The methionine sulfoxide reductase MsrB presents an antibody with a mixed chemical surface. At the site considered here, prolines and aromatic rings lie among histidines and charged side chains, so a binder has to cover the nonpolar patches without cutting polar groups off from water and leaving them unpaired.

Target sequence: MSSDDLKRRLDPIQYAVTQEAATEPPFSGRYWNHVEPGKYRCVCCGVTLFDSSAKFDAGCGWPSYWEPVDAFCVERRTDTSHGMVRVEVRCHQCLAHLGHVFDDGPLPTGERYCINSAALDFNPDPS

Starting antibody Fv: VH: QVQLVQSGAEVKKPGASVKVSCKGSGYTSTLANIHWVRQAPGQRLEWIGEILIIIGQPYYNQKFKGRVTLTVDISASTAYMELSSLRSEDTAVYYCARIEWLSPGDLNEDVWGQGTLVTVSS VL: DVVMTQSPLSLPVTPGEPASISCRSSQSLGSSGGNALLNWYLQKPGQSPQLLIYGVSNRYSGVPDRFSGSGSGTDFTLKISRVEAEDVGVYYCMQYTGGSVTFGQGTKVEIK

Predicted starting complex, target first:
Amino acid sequence: MSSDDLKRRLDPIQYAVTQEAATEPPFSGRYWNHVEPGKYRCVCCGVTLFDSSAKFDAGCGWPSYWEPVDAFCVERRTDTSHGMVRVEVRCHQCLAHLGHVFDDGPLPTGERYCINSAALDFNPDPS
Amino acid sequence: QVQLVQSGAEVKKPGASVKVSCKGSGYTSTLANIHWVRQAPGQRLEWIGEILIIIGQPYYNQKFKGRVTLTVDISASTAYMELSSLRSEDTAVYYCARIEWLSPGDLNEDVWGQGTLVTVSS
Amino acid sequence: DVVMTQSPLSLPVTPGEPASISCRSSQSLGSSGGNALLNWYLQKPGQSPQLLIYGVSNRYSGVPDRFSGSGSGTDFTLKISRVEAEDVGVYYCMQYTGGSVTFGQGTKVEIK
Repeated sequence: MSSDDLKRRLDPIQYAVTQEAATEPPFSGRYWNHVEPGKYRCVCCGVTLFDSSAKFDAGCGWPSYWEPVDAFCVERRTDTSHGMVRVEVRCHQCLAHLGHVFDDGPLPTGERYCINSAALDFNPDPS
Repeated sequence: QVQLVQSGAEVKKPGASVKVSCKGSGYTSTLANIHWVRQAPGQRLEWIGEILIIIGQPYYNQKFKGRVTLTVDISASTAYMELSSLRSEDTAVYYCARIEWLSPGDLNEDVWGQGTLVTVSS
Repeated sequence: DVVMTQSPLSLPVTPGEPASISCRSSQSLGSSGGNALLNWYLQKPGQSPQLLIYGVSNRYSGVPDRFSGSGSGTDFTLKISRVEAEDVGVYYCMQYTGGSVTFGQGTKVEIK
């Protein structure tokens, strides 16, 4: 999907987050407090990234997950910018920026995927 | 080194508007937000709103919605706060602050301007 | 809106002694320990605010290690292990919850 196609389809914040690695303000997105069962897909390419069963309330204003649906649906990159060591998370399929992963998460993984709502599109589970 | 330089002090009459500028230097990133905060004499800090620089998207304190407009001019590295229908209780020092969030608990940058005194008097 | 209440509002100290400032929120901040967006600022006389602690307990770049933050739920604390003359000013807690930012009343720290 071309850059022009994404600009037409995506809201400005969705484009800035996924294509320009911006971070949405805390508590501003659709999913930080969203609890409905379902799947969170990449807003750019539509692949499923996270399941509601792995979502938890980190209390920080961004949606948080202890694991993706599959280890291979995301790409992790060490980011040493800004004098800190962080691990960036991107969609494996289309390389859209999603957020970061940290080691301070809950069981079972001990990891916290801190993800921008603007990078995700939620599909509820069938009722 | 990031620095924010604000426009000079203003004296206004009730009912007028004021536009305060906040010019950034020493930075190359548009990934931050510019927050606006005021402090009336002897009072606590009060948040006015923020604007995400890269897309110009403002977020307002509901108390000020309808009276405040936040904008950015990316090419000039300058953010603006305009407050209309001024009242005497709007007399305060107005600060801009550049805040870049990387993720929860992971703040890259928090830099404040020098403040701009706005005096509203009849 | 979330109301932030600081105590004490005035804190005279002797240099070299510890100091502790409390901040309470009207609603619980964050649901898992240490993740709340609660910050501490120092406003020195005649200056703009400067960040000391972010996210409850993280020291901002360049802030001396005598400053520490802690807390969860509705109760948060800033500690200065050994107050120095340069630490005088007004300390504010700040929270960022639900897309709204509010500050405490401030605690004036001064040398007695």

Every structure and change in binding described here is a computational prediction, not an experimental observation. Numbering runs sequentially along each chain rather than following an antibody scheme, and antibody residues are marked VH or VL. Each variant is built on and compared with the template, the best design so far.

## Variant 1: VL 98

Mutating G to I at VL position 98, in CDR-L3, leaves predicted affinity about the same. The glycine only grazes target F27, while isoleucine rests against target W32. That new nonpolar contact brings no clear benefit, and the starting design remains the template.

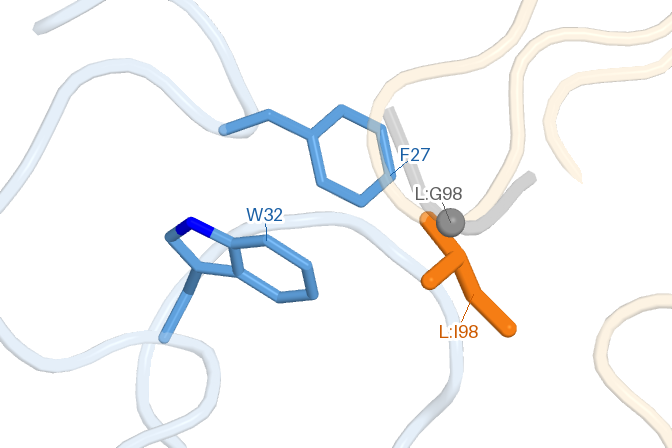
G to I at VL 98 beside target F27 and W32, with the old residue gray, the new one orange and the target's residues blue. Each close-up shows one of several predicted models, with close polar atoms joined by dashes; the discussion ignores those that don't recur across predictions.

## Variant 2: VL 35

With N to I at VL position 35, in CDR-L1, predicted affinity is essentially unchanged. Asparagine brushes target A58, G59, C60, D104 and R112, whereas isoleucine settles against R112. Meanwhile VL S31 loses a hydrogen bond to target D57, so gain and loss may cancel.

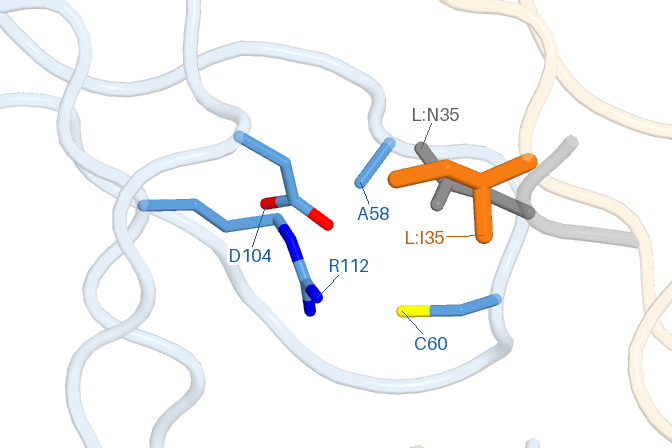
N to I at VL 35, with target A58, C60, D104 and R112.

## Variant 3: VL 36 and 97

This variant pairs A to T at VL position 36 with T to L at VL position 97, and predicted affinity holds steady. Position 36 still skims target G59, and position 97 still leans on target F27. The larger side chains find no new partners, and VL S31 loses its hydrogen bonds to target D57.

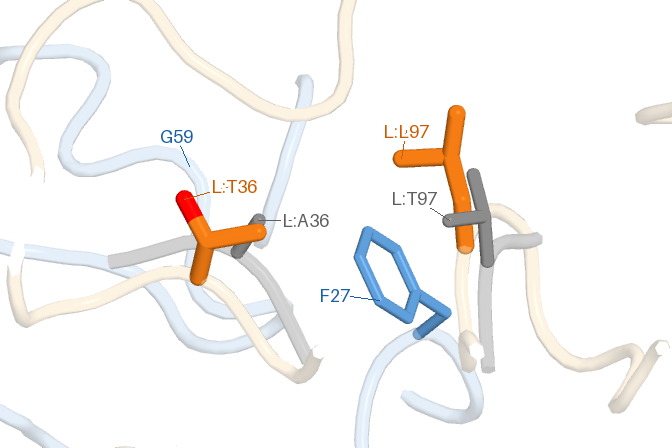
T to L at VL 97 and A to T at VL 36, with target F27 and G59.

## Variant 4: VH 54, 55 and 106, VL 98

VH takes I to H at position 54, I to F at 55 and D to M at 106, while VL takes G to F at 98. Predicted affinity stays about level.

VH H54 gives up contact with target A16 and E20, while VH F55 keeps target P12 and I13. VH M106 trades a salt bridge with target R86 for packing against M84, R86 and F102, and VL F98 meets target F27. Helpful and harmful changes may be masking one another, and none is kept.

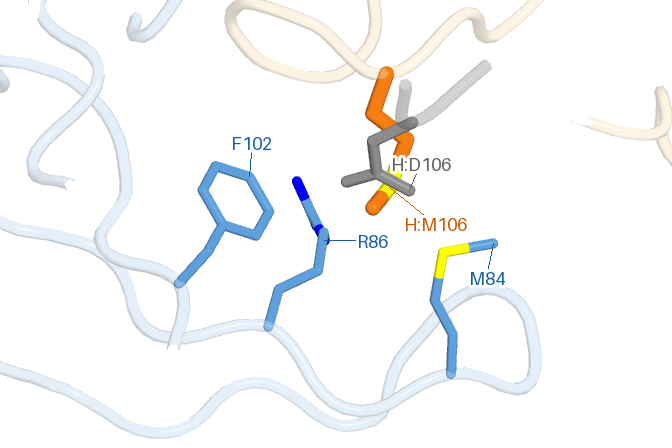
D to M at VH 106, with target M84, R86 and F102.

## Variant 5: VH 33

Changing N to L at VH position 33, in CDR-H1, makes predicted affinity rise sharply. Asparagine hardly reaches target P25, but leucine sits against it. A proline ring offers mostly hydrocarbon, which probably suits leucine better than a polar amide of similar size.

Nearby, VH L31 gains target I13, A16 and T23, although VH Y59, VL L37 and VL T97 lose some packing. This variant becomes the template.

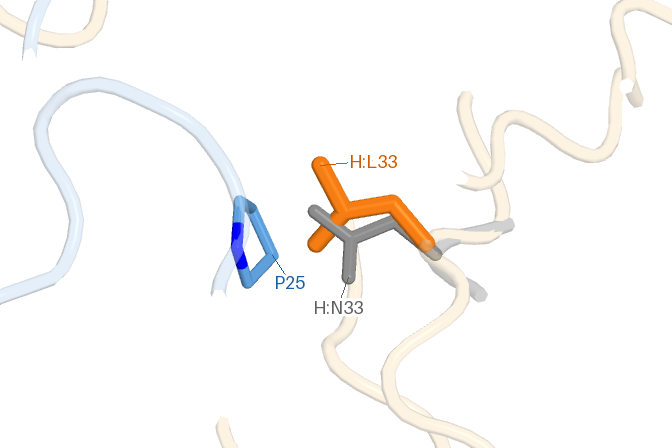
N to L at VH 33, with target P25.

## Variant 6: VH 103 and VL 35

S to L at VH position 103, in CDR-H3, comes with N to W at VL position 35, and predicted affinity falls. VH L103 keeps serine's contact with target H100 and adds R86, while VL W35 presses on target C60, which asparagine only brushed. The added contacts do not explain the decline, though nonpolar bulk may be poorly suited to the space beside that arginine.

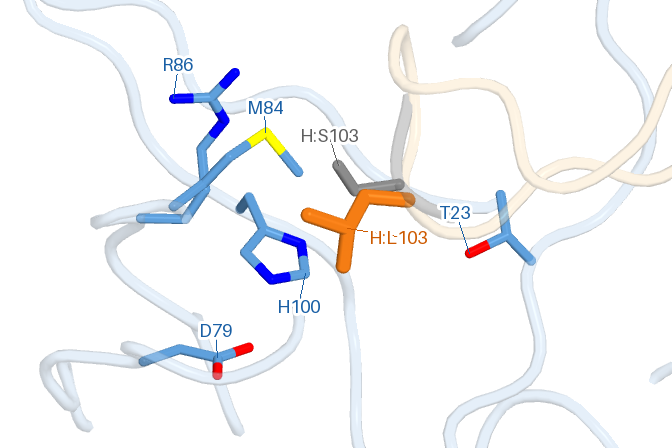
S to L at VH 103, with target T23, M84, R86 and H100.

## Variant 7: VL 32 and 98

After S to Y at VL position 32 and G to Q at VL position 98, predicted affinity is much the same. The original residues make only glancing contacts. Tyrosine now lies against target F56, A58 and G105, and glutamine against target F27 and W32. Covering more surface is evidently not enough here, and the template stays.

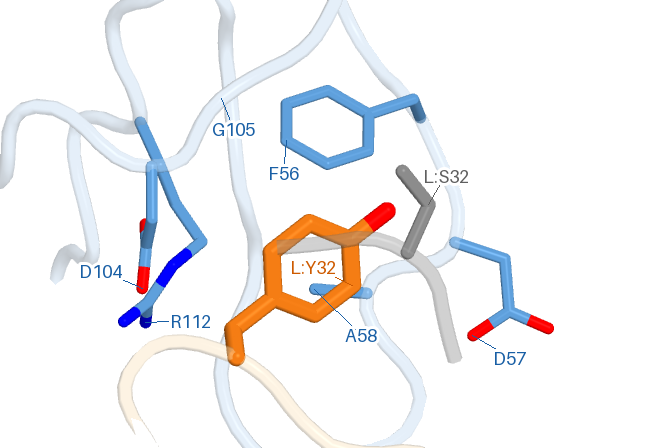
S to Y at VL 32, with target F56, D57, A58 and G105.

## Variant 8: VH 106, VL 35, 98 and 101

D to G at VH position 106 joins three VL mutations: N to G at 35, G to F at 98 and V to A at 101. Predicted affinity increases, and all four enter the template.

VL F98 spreads over target P25, F27 and S28, where glycine only grazed F27. VH D106 had already drifted to a faint contact with target R86, so no steady salt bridge is sacrificed. Both new glycines touch the target lightly, and VL 101 has no lasting contact before or after.

Elsewhere, VH P104 gains target G99 and I115, and VH L107 gains M84, while VH L52 loses packing and VH L102 loses a backbone hydrogen bond to target T23. Aromatic packing and a resettled CDR-H3 may both help, but no single mutation can be credited. VL F98 was also in variant 4, without a net gain.

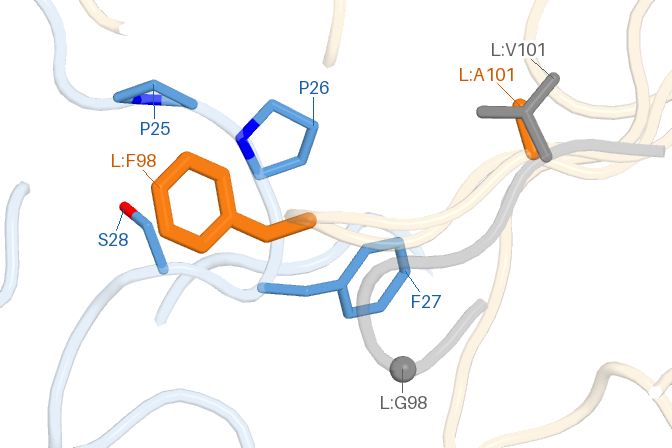
G to F at VL 98 and V to A at VL 101, with target P25, P26, F27 and S28.

## Variant 9: VH 31, 54 and 101, VL 98

The mutations are L to I at position 31, I to V at 54 and W to Y at 101 in VH, plus F to P at 98 in VL. Predicted affinity is far lower.

VH I31 loses target T23, VH Y101 loses T23 and W62, and VL P98 loses P25, although VH V54 adds target I13. VH P104 also slips off target T23 and G99. Smaller or differently branched side chains seem to cover this loop surface less well, even when their chemistry is similar.

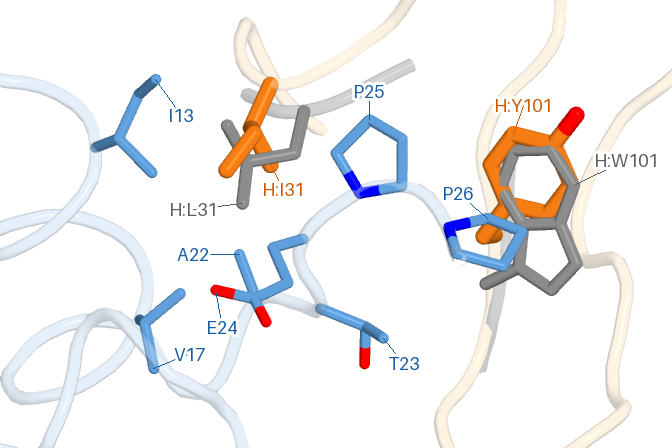
L to I at VH 31 and W to Y at VH 101, with target I13, A22, T23, P25 and P26.

## Variant 10: VH 31, 103 and 104, VL 97

Here VH carries L to K at position 31, S to D at 103 and P to G at 104, and VL carries T to V at 97. Predicted affinity falls steeply.

VH K31 retains only target T23 from leucine's broad patch. VH G104 makes a backbone hydrogen bond to target R112 but abandons proline's packing on T23, W62, G99, C114 and I115. VL V97 loses a faint contact, and the pose shifts. VH D103 gains hydrogen bonds to target T23 and H100 and a salt bridge with R86, but the lost nonpolar contacts probably outweigh these.

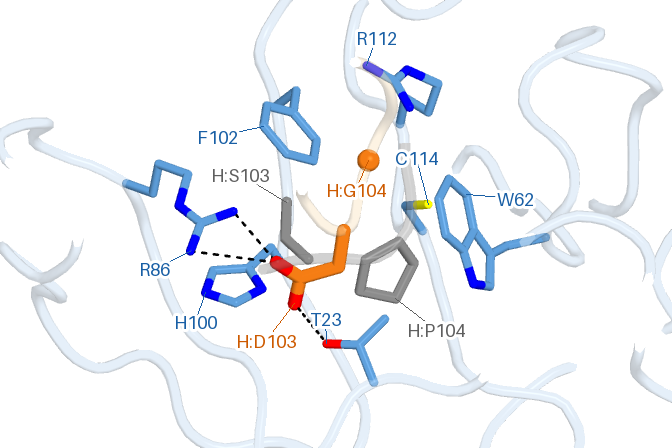
P to G at VH 104 and S to D at VH 103, with target T23, W62, R86, H100, R112 and C114.

## Variant 11: VH 52 and 103

Combining L to Y at VH position 52, in CDR-H2, with S to H at VH position 103 gives a much lower predicted affinity. Tyrosine firms up leucine's light contacts with target I13 and P25, but histidine loses serine's hold on target H100. VH P104 also lets go of target G99 and I115, and VH L107 of M84. A ring at VH 103 may unsettle the loop, though the tyrosine could share the blame.

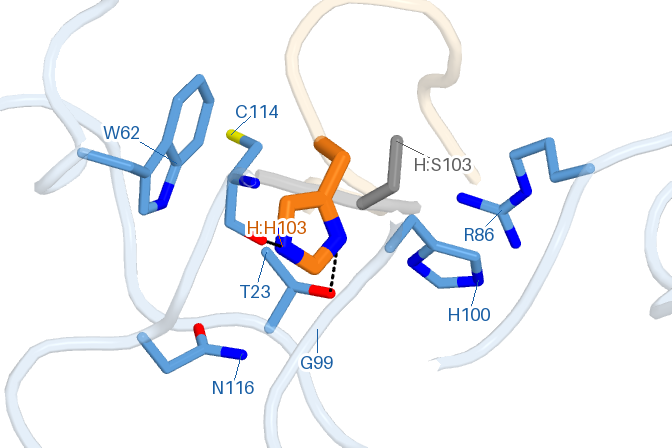
S to H at VH 103, with target T23, W62, R86, H100 and C114.

## Variant 12: VH 54, 103 and 104, VL 34

I to R at position 54, S to G at 103 and P to R at 104 in VH accompany G to T at 34 in VL. Predicted affinity decreases greatly.

VH R54 exchanges packing on target P12 for a salt bridge with E20. VH R104 leaves proline's niche and pairs with target D104, but also approaches the like charge of target R112. VH G103 loses target H100, and VL T34 has no stable partner. The pose moves and VH W101 loses target T23 and P25, suggesting that new salt bridges cannot replace the close fit.

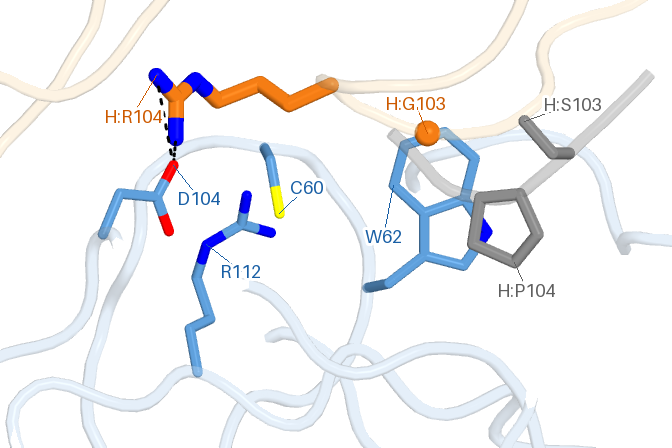
P to R at VH 104 and S to G at VH 103, with target C60, W62, D104 and R112.

## Variant 13: VH 107

L to N at VH position 107, in CDR-H3, makes no appreciable difference to predicted affinity. Asparagine lies against target M84 as leucine did, and VH L102 now reaches that methionine too. This position appears to tolerate a polar residue of similar size, but the template keeps leucine.

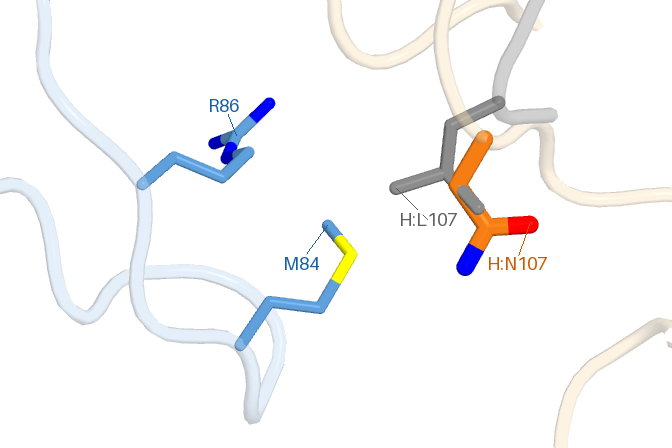
L to N at VH 107, with target M84 and R86.

## Variant 14: VH 31 and VL 98

With L to I at VH position 31 and F to T at VL position 98, predicted affinity decreases. VH I31 swaps target T23 for P25. VL T98 keeps target P25 and S28 and hydrogen bonds to the backbone of P26, but loses F27. Either loss could matter, and the result echoes variant 9, which also altered both positions.

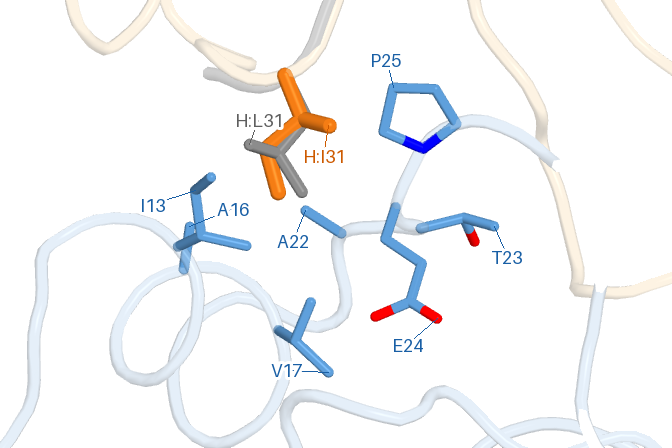
L to I at VH 31, with target I13, A16, A22, T23 and P25.

## Variant 15: VH 103 and 108

The mutations are S to D at VH position 103 and N to L at VH position 108. Predicted affinity is higher, and both pass into the template.

Where serine simply rested on target H100, aspartate also forms a salt bridge with target R86 and uses its backbone to hydrogen bond to T23. VH 108 has no persistent target contact in either form. The charge pair is the likelier cause, although an indirect effect of the leucine is possible. Variant 10 held the same aspartate, but among other mutations that included removing the neighboring proline.

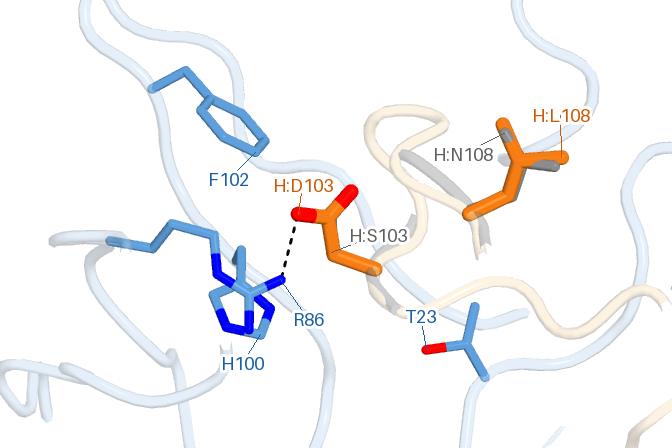
S to D at VH 103 and N to L at VH 108, with target T23, R86, H100 and F102.

## Variant 16: VH 52 and 55

When L to D at VH position 52 is paired with I to L at VH position 55, predicted affinity falls a long way. VH D52 loses leucine's slight contacts with target I13 and P25. VH L55 moves from target P12 to I13, and VH I54 loses P12 as well. An unpaired charge near a nonpolar patch is a plausible cost, as is uncovering that proline.

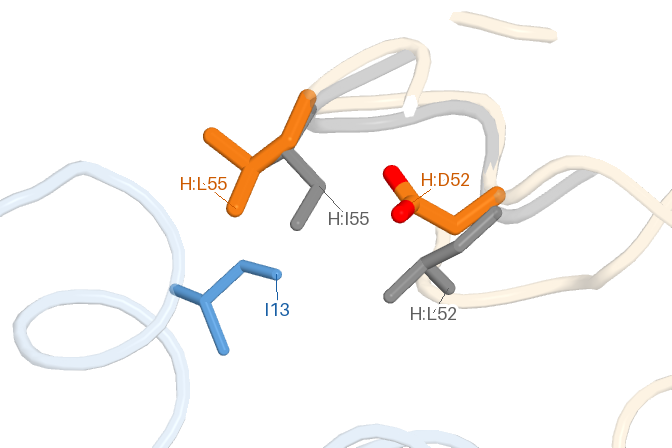
I to L at VH 55 and L to D at VH 52, with target I13.

## Variant 17: VH 104

On changing P to M at VH position 104, predicted affinity is lower. Methionine preserves most of proline's contacts, trading target G99 for N116. Its neighbors fare less well: VH L102 and VH D103 lose their backbone hydrogen bonds to target R86 and T23, respectively. Proline's rigid ring probably holds the loop in a shape that a flexible side chain cannot maintain.

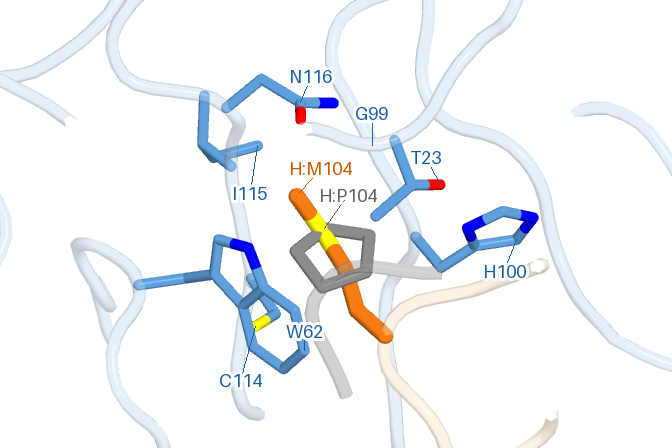
P to M at VH 104, with target T23, W62, G99, C114, I115 and N116.

## What this target wants

The best design overall is variant 15, with a far higher predicted affinity than the start and a confidently modelled interface. It carries L33, D103, G106 and L108 in VH, and G35, F98 and A101 in VL.

Final sequence: VH: QVQLVQSGAEVKKPGASVKVSCKGSGYTSTLALIHWVRQAPGQRLEWIGEILIIIGQPYYNQKFKGRVTLTVDISASTAYMELSSLRSEDTAVYYCARIEWLDPGGLLEDVWGQGTLVTVSS VL: DVVMTQSPLSLPVTPGEPASISCRSSQSLGSSGGGALLNWYLQKPGQSPQLLIYGVSNRYSGVPDRFSGSGSGTDFTLKISRVEAEDVGVYYCMQYTFGSATFGQGTKVEIK

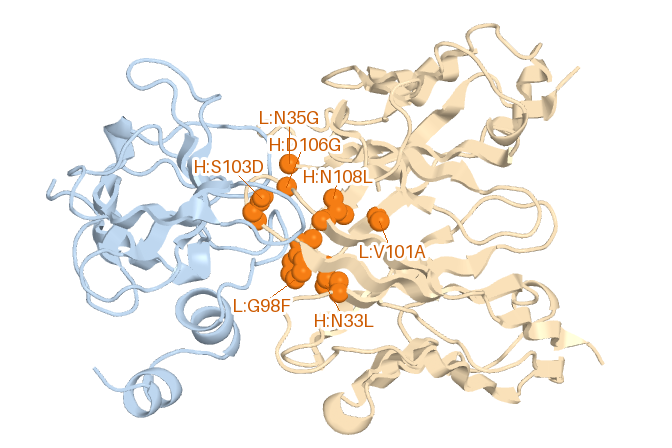
The final complex, with the target pale blue, the binder pale orange and side chains that differ from the start as orange spheres.

The predictions favor close nonpolar cover of the target loop from A22 to S28. The clearest case is leucine at VH 33 against target P25. Leucine at VH 31, tryptophan at VH 101 and phenylalanine at VL 98 also appear preferred, though that evidence comes from combined mutations. VL L37 and VL Y96 complete the cover at target P26, while VH I54 and VH I55 rest on the helix at target P12.

In CDR-H3, the predictions favor proline at VH 104 against target W62, C114 and I115. Beside it, aspartate at VH 103 appears well matched to target R86 and H100, supported by backbone hydrogen bonds from the loop.

They argue against replacing that proline and, less directly, against bulky residues at VH 103 or charges at VH 31, 52 and 54. Extra contacts from CDR-L1 bring no predicted gain in these variants, and new salt bridges accompany higher predicted affinity only where the central packing stays intact.